Interviewer: The target is a bacterial blue (type 1) copper domain-containing protein.

Target sequence: MTISRRRLLWAGGGLAALLPALKRPALSAGIVEITMGGRDNGAHVWFDPIGVLVEPGQTIRWTNRDPGNSHTATAYHPRNDDRPQRIPQNAAPWDSDFLLPEESYSLTLTHPGVYDYYCIPHEHAGMVGRIVVGAPVRGGWTEDDRAGDLPEVALRAFPRVDEIMARGIVRRS

Starting binder: MRDKSDDELRRIFASMGDPYEEFIGGAVDLGDPEQLREFLAWLRDPANRAEQDEFFERLAEEQAAAQ

Backbone model:
């Protein structure tokens, strides 16, 4: 393959003429992948990445890559087992329910703000995650001062919002 | 979670790892799908929060100690 293949892609692209990059950034990077992992027979379990920055309208997909555990991805919200509100006030909560190994769950987040979630059976092992959609929004989320609402190990595990904003992706698995 | 079949329940619990199954097996009969359903319902019921916290703190300690 030579210059003709490159020229063919260039000629067939027409991308600049259609402003496709501005209209298609969500399509080209529309799915943000988060994996669920574990080792040591469930003693160490995680979401990877633990923190992500996404644009409004991007799709998140969780895939359980832990052959030894089932996991959930469950938003902190009163509609989920009376849990504290840790997603934007007007955002819909979600709950993947149990995902078996290699199963996936997807959703699209549209409201800007900070979305905290956890794995139901593994919250006390610190299995939590944080998604920032666009930027943090005042009034819909508060700092980790909700003492008594979450186990301490879970509260300590969340990456800081400013770290997510600076790096786009935070990994700690 | 009364919508899960017996086979789905079995797979959920079998996919939680051996130490977790042994710890849960001290609380419920893993061969009895109705007890597995009751455990999942107990896990999702906010009235059980204090008991859940104690239960899962012990589980996490036992899993860490198995290293």
């Amino acid at each position: 393959m030579t210059i003709s293949r490159r020229r063919l892609l260039w000629a067939g692209g027409g991308l600049a003429a259609l402003l496709p990059a501005l209209k298609r950034p969500a399509l080209s990077a529309g799915i943000v992948e988060i994996t669920m992992g574990g080792r040591d027979n469930g003693a160490h379990v995680w979401f990877d990445p633990i923190g992500v920055l996404v644009e409004p309208g991007q799709t998140i997909r969780w895939t359980n890559r832990d052959p030894g555990n089932s996991h959930t991805a469950t938003a902190y919200h009163p509609r989920n087992d009376d849990r504290p509100q840790r997603i934007p006030q007007n955002a819909a909560p979600w709950d993947s329910d149990f995902l078996l190994p290699e199963e996936s769950y997807s959703l699209t987040l549209t409201h800007p703000g900070v979305y905290d979630y956890y794995c139901i059976p593994h919250e006390h092992a610190g299995m939590v995650g944080r998604i920032v959609v666009g930027a943090p929004v005042r009034g819909g989320w508060t700092e980790d001062d909700r003492a008594g609402d979450l186990p301490e190990v879970a509260l300590r595990a969340f990456p800081r919002v400013d770290e997510i904003m600076a790096r786009g992706i935070v990994r700690r698995s | 979670m009364r919508d899960k079949s017996d086979d789905e329940l079995r797979r959920i619990f079998a996919s939680m790892g051996d130490p977790y199954e042994e710890f849960i097996g001290g609380a419920v009969d893993l061969g009895d799908p109705e007890q597995l359903r009751e455990f999942l319902a107990w896990l999702r019921d906010p009235a059980n929060r204090a008991e859940q916290d104690e239960f899962f703190e012990r589980l996490a300690e036992e899993q860490a100690a198995a290293q």

Designer: All structures and outcomes here are computed predictions, not measurements.

Interviewer: Good or bad for binding: p.Lys4Tyr, p.Arg11Glu, p.Ser15Thr and p.Gln52Lys in the binder?

Designer: Good, by prediction, so this becomes the template, the design that further mutations build on. Tyr4 trades lysine's salt bridge with target Asp97 for packing and hydrogen bonds at Asp97 and Phe98, and binder Arg2 engages that loop too. Glu11 still touches target Leu100, Thr15 loses serine's backbone bond to target Asn69, and Lys52 approaches the target's like-charged Arg83. The richer loop contacts may explain the gain, but no mutation is isolated.

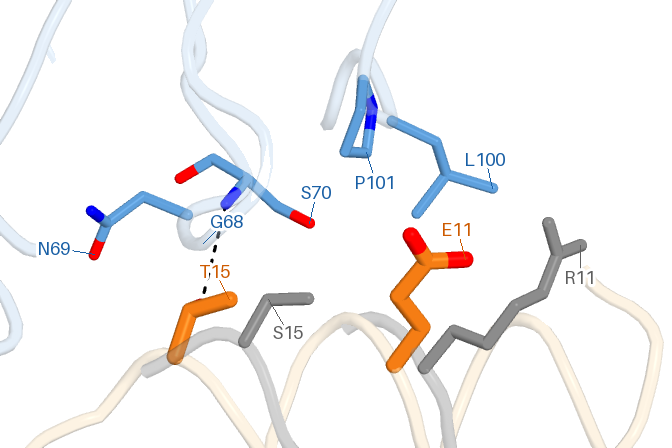
Binder p.Ser15Thr and p.Arg11Glu near target Asn69, Ser70 and Leu100, with the old binder overlaid on the new pose: old side chains gray, new orange, target residues blue. In every panel, a dashed line is a polar contact in that particular model; the description keeps to bonds found in a majority of the models.

Interviewer: Are p.Arg2Lys and p.Glu11Arg worth making?

Designer: Not for binding; no change is expected, and the template stays. Lys2 rests against target Asp97, giving up arginine's hydrogen bonds and its salt bridge to target Glu103. Position 11 touches target Leu100 with either charge. The contacts don't explain why those losses are tolerated.

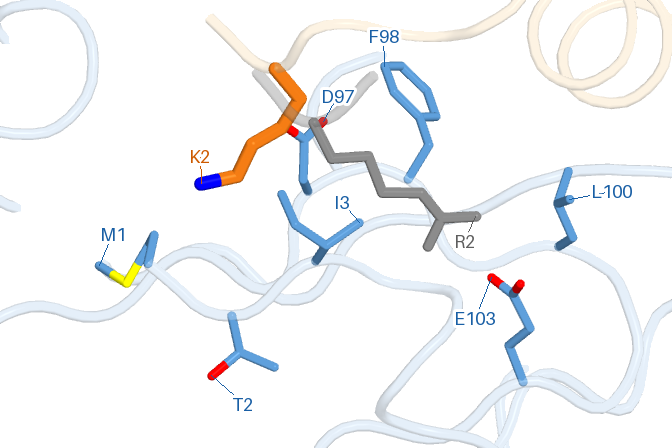
Binder p.Arg2Lys beside target Asp97, Phe98 and Glu103.

Interviewer: With p.Asp53Arg and p.Phe56Trp, would the complex be more or less stable?

Designer: Less stable, as modelled. Both third-helix positions still touch target His124, but Trp56 loses phenylalanine's contact with target Pro121. The larger ring may fit poorly, though the charge reversal at 53 could also matter.

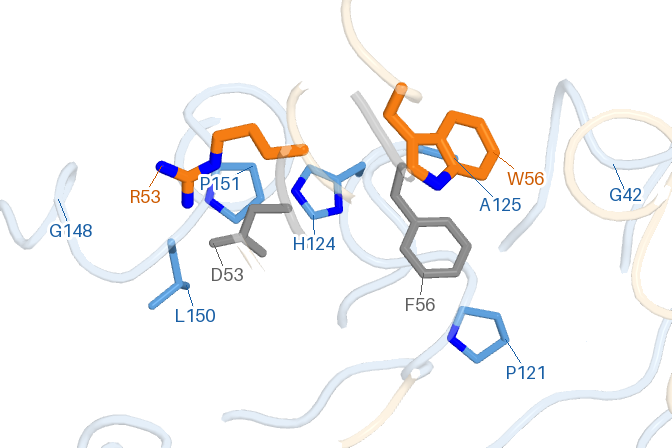
Binder p.Asp53Arg and p.Phe56Trp near target Pro121 and His124.

Interviewer: Is the variant with p.Arg2Ala and p.Phe56Leu a stronger or weaker binder than the template?

Designer: Much weaker in prediction, and it cannot be placed reliably on the target. Alanine cannot form Arg2's salt bridge to target Glu103, and leucine lacks the ring that lies against target Pro121 and His124, so both patches may suffer.

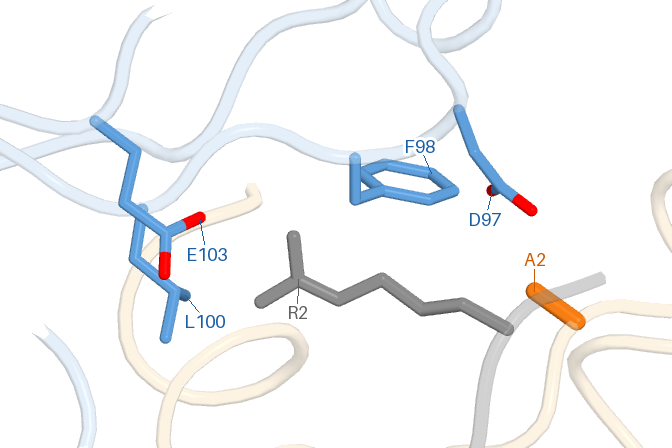
Binder p.Arg2Ala with target Asp97, Phe98 and Glu103.

Interviewer: Are p.Ile12Val, p.Thr15Leu, p.Phe56Lys and p.Glu57Gln good or bad for binding?

Designer: Very bad, predictions say, and the binding arrangement is uncertain. In the template, Ile12 meets target Phe98, Thr15 bonds to target Ser70's backbone, and Phe56 and Glu57 touch target His124. Any of those contacts could be disrupted.

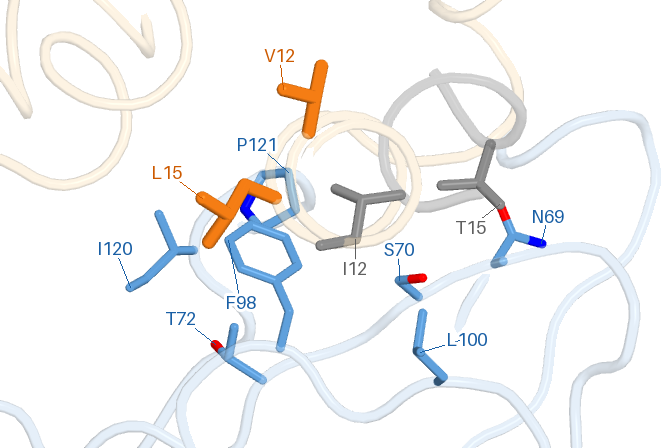
Binder p.Thr15Leu and p.Ile12Val, overlaid on the template's pose, near target Asn69, Ser70 and Phe98.

Interviewer: What about p.Glu8Tyr with p.Gln63Arg? Worth it?

Designer: Probably not; binding is predicted to fall. Tyr8 replaces a like-charge encounter with target Glu103 by a hydrogen bond, but binder Arg2 loses its salt bridge there. Tyr8 also bonds to target Phe98's backbone as binder Arg2 and Tyr4 let go, suggesting competition. Arg63, meanwhile, loses glutamine's hold on target Asn41 and Ala43.

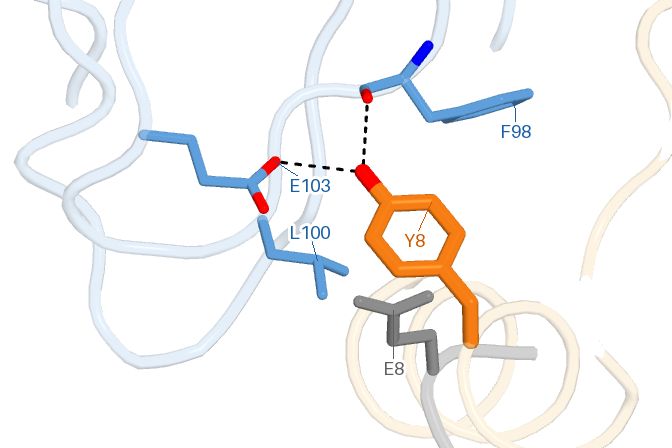
Binder p.Glu8Tyr beside target Phe98, Leu100 and Glu103.

Interviewer: Would p.Ile12Tyr and p.Phe56Tyr make the complex more or less stable?

Designer: Far less stable, by prediction, with no dependable pose. Ile12 normally lies against target Phe98, and Phe56 against target Pro121 and His124. Tyrosine adds bulk and a polar hydroxyl, which these largely nonpolar contacts may not accommodate.

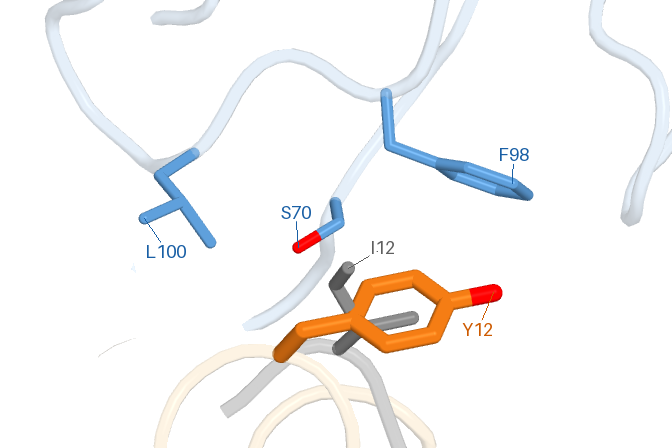
Binder p.Ile12Tyr with target Ser70, Phe98 and Leu100.

Interviewer: Stronger or weaker with p.Tyr4Lys, p.Gly17Ser, p.Glu57Arg and p.Gln63Arg?

Designer: Much weaker, as computed. Lys4 regains its salt bridge to target Asp97 but loses tyrosine's contacts with Phe98, and binder Arg2 loses its bonds nearby. That may be the main cost. Ser17 and Arg57 only graze the target, while Arg63 bonds to the backbone of target Gly42 instead of Asn41.

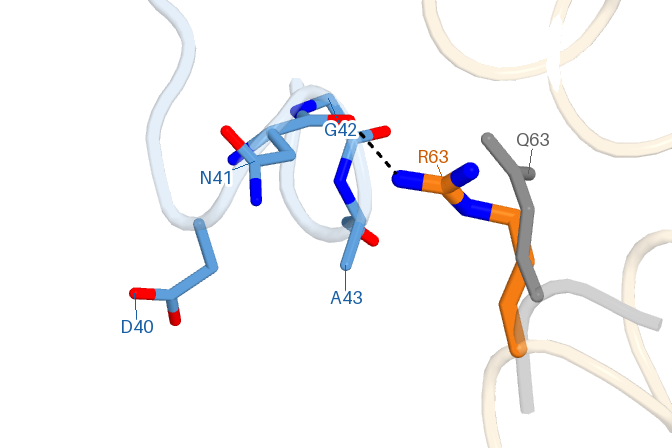
Binder p.Gln63Arg near target Asn41, Gly42 and Ala43.

Interviewer: Good or bad: p.Glu57Arg with p.Glu62Ala?

Designer: Good for predicted binding, and this becomes the template. Arg57 touches target His124 as glutamate does, and position 62 makes no lasting contact either way. Binder Ala60 takes over from Phe56 against His124, and Gln63 reaches target Gly42. Removing negative charge may suit this acid-rich site.

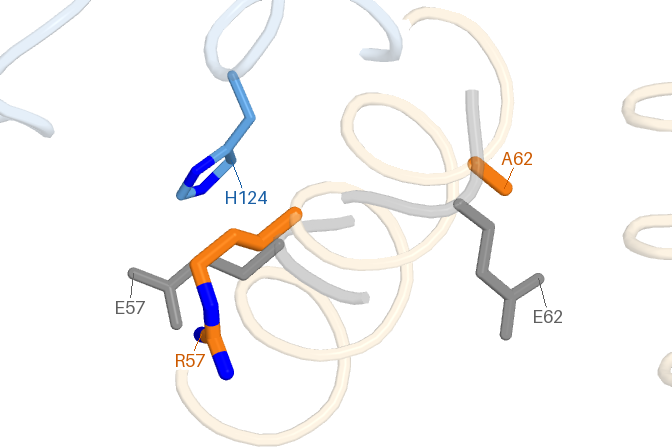
Binder p.Glu57Arg and p.Glu62Ala with target His124.

Interviewer: Would p.Gly17Ala and p.Ile24Val be worthwhile?

Designer: Probably, yes. A large gain in binding is predicted, and both join the template. Gly17 only brushes target Asn41, and neither new residue holds a target contact, so the effect looks indirect. Alanine favors helices more than glycine and may steady the first helix. Elsewhere, binder Tyr4, Met16 and Arg49 gain packing against target Leu100, Phe98 and Asp81 respectively, though other contacts disappear.

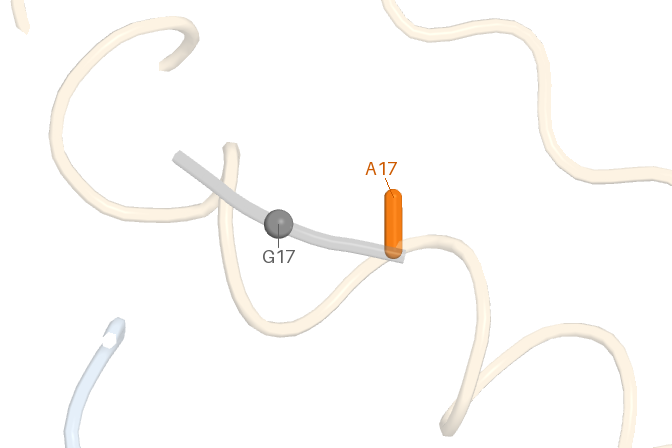
Binder p.Gly17Ala, with the old binder overlaid on the new pose and no target residue near enough to draw.

Interviewer: If p.Gln63Arg and p.Gln67Arg go in, is the complex more or less stable?

Designer: Less stable, in the model. The glutamines hydrogen-bond to the backbone of target Asn41 and Asp40 respectively. Both bonds vanish, although Arg63 finds target Asn69. The shorter, neutral amides may fit this loop better.

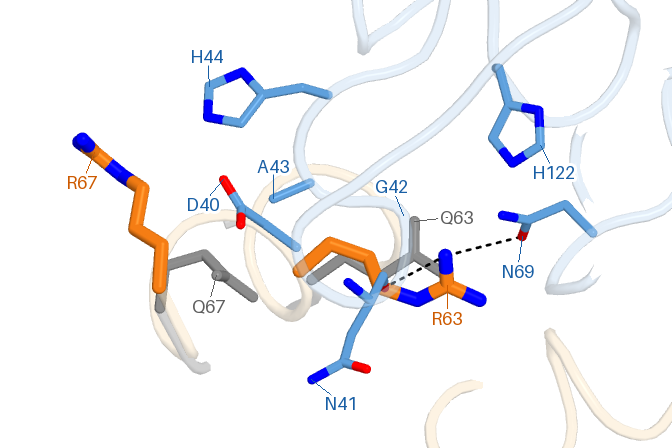
Binder p.Gln63Arg and p.Gln67Arg near target Asp40, Asn41, Ala43 and Asn69.

Interviewer: Is binding stronger or weaker with p.Tyr4Arg, p.Arg57Ser, p.Ala64Pro and p.Gln67Ser?

Designer: Weaker, by prediction. Arg4 gains a salt bridge to target Glu103 but loses tyrosine's packing against Asp97 and Phe98. Ser57 still touches target His124, while Ser67 disengages. Pro64 reaches target Asn41 but may distort the third helix. This round doesn't separate those effects.

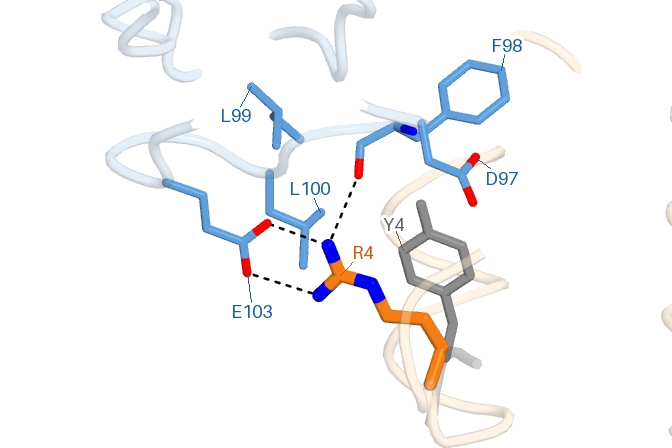
Binder p.Tyr4Arg beside target Asp97, Phe98, Leu100 and Glu103.

Interviewer: Good or bad for binding: p.Leu40Trp and p.Gln63Asn?

Designer: Neither, as predicted, so the template stays. In the second helix, Trp40 settles against target Phe98, which leucine hardly reaches. Asn63 touches target Gly42 and Ala43 but loses the bond to Asn41, and binder Tyr4 releases target Asp97. Gains and losses may cancel.

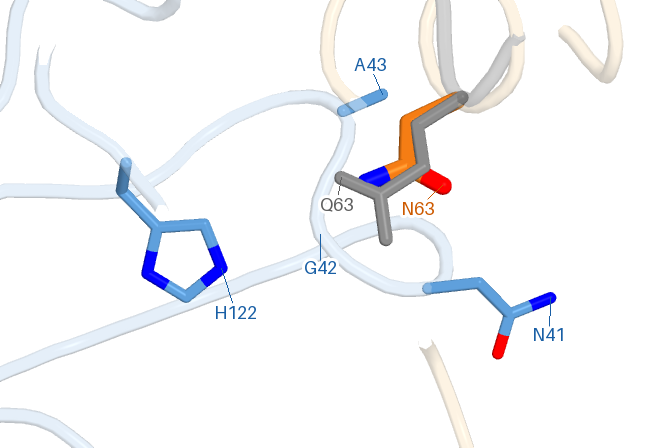
Binder p.Gln63Asn near target Asn41, Gly42 and Ala43.

Interviewer: Is p.Tyr4Gln with p.Arg49Lys worth it?

Designer: Probably not; binding is predicted to fall sharply. Gln4 keeps only a faint touch on target Phe98, and binder Arg2 loses its hydrogen bonds to that loop, again suggesting that tyrosine anchors this end. Lys49 stays against target Asp81 but lacks arginine's salt bridge to Asp149, which may add to the cost.

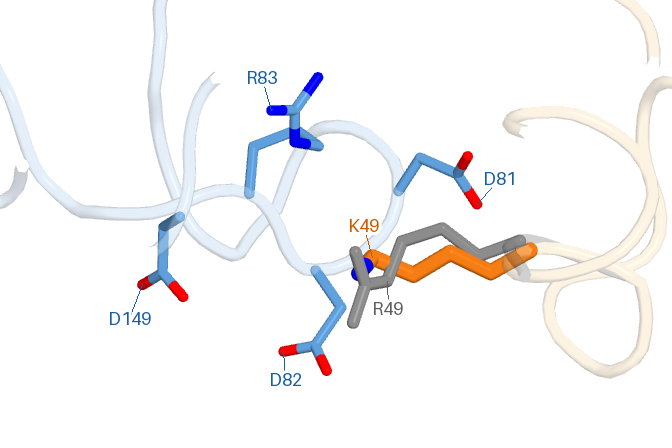
Binder p.Arg49Lys with target Asp81, Asp82, Arg83 and Asp149.

Interviewer: Would the complex be more or less stable with p.Arg2Glu and p.Glu11Val?

Designer: Less stable, as computed. Val11 keeps the contact with target Leu100. Glu2 retains a backbone bond to target Asp97 but loses the links to Phe98 and Glu103. Since the Lys2 variant tolerates losing those, charge repulsion is a plausible cause, though valine may contribute.

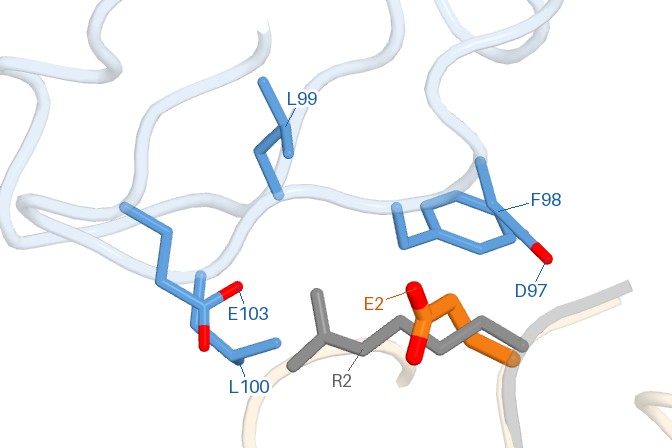
Binder p.Arg2Glu beside target Asp97, Phe98 and Glu103.

Interviewer: Do p.Phe56Ser and p.Gln63Leu give a stronger or weaker binder?

Designer: A much weaker one is predicted. Ser56 hydrogen-bonds to the backbone of target Pro121 and His124, but the ring's packing against Ile120 and Pro121 is gone. Leu63 loses the bond to target Asn41. The new polar contacts apparently cannot make up for these losses.

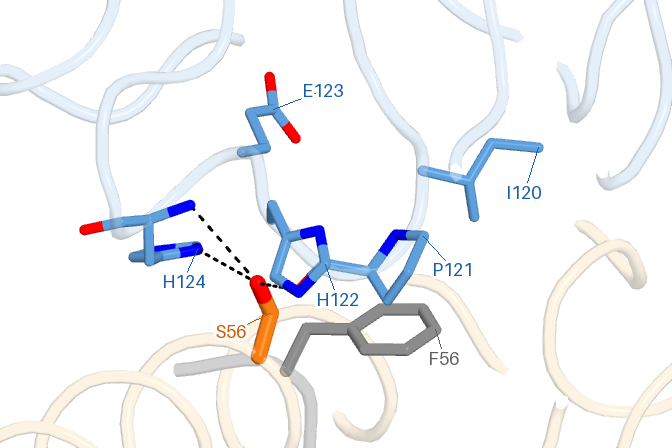
Binder p.Phe56Ser near target Ile120, Pro121 and His124.

Interviewer: Which design comes out best overall?

Designer: The template from round ten, predicted to bind far better than the start. It carries p.Lys4Tyr, p.Arg11Glu, p.Ser15Thr, p.Gly17Ala, p.Ile24Val, p.Gln52Lys, p.Glu57Arg and p.Glu62Ala.

Its sequence: MRDYSDDELREIFATMADPYEEFVGGAVDLGDPEQLREFLAWLRDPANRAEKDEFFRRLAEAQAAAQ

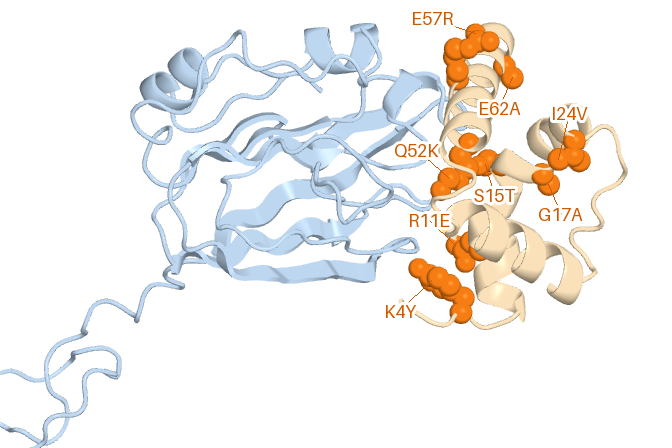
The whole final complex, with the target pale blue, the binder pale orange and side chains that differ from the start as orange spheres.

Interviewer: What does this target want from a binder?

Designer: The predictions favor two main grips. Around target Asp97, Phe98, Leu100 and Glu103, they favor a tyrosine at binder position 4 that both packs and hydrogen-bonds, a positive residue at 2, and nonpolar Ile12 and Met16. At target Ile120 and Pro121, they favor binder Phe56, with Arg57 and Ala60 against target His124.

Support comes from binder Arg49 reaching target Asp149, and from glutamines at 63 and 67 bonding to the target's backbone. Ala17 with Val24 is favored without direct contact, and so is shedding the glutamates at 57 and 62.

The predictions argue against replacing binder Tyr4, Ile12 or Phe56, an acid at 2, or arginine at 63. These mutations always come with others, so each single-position preference remains an inference.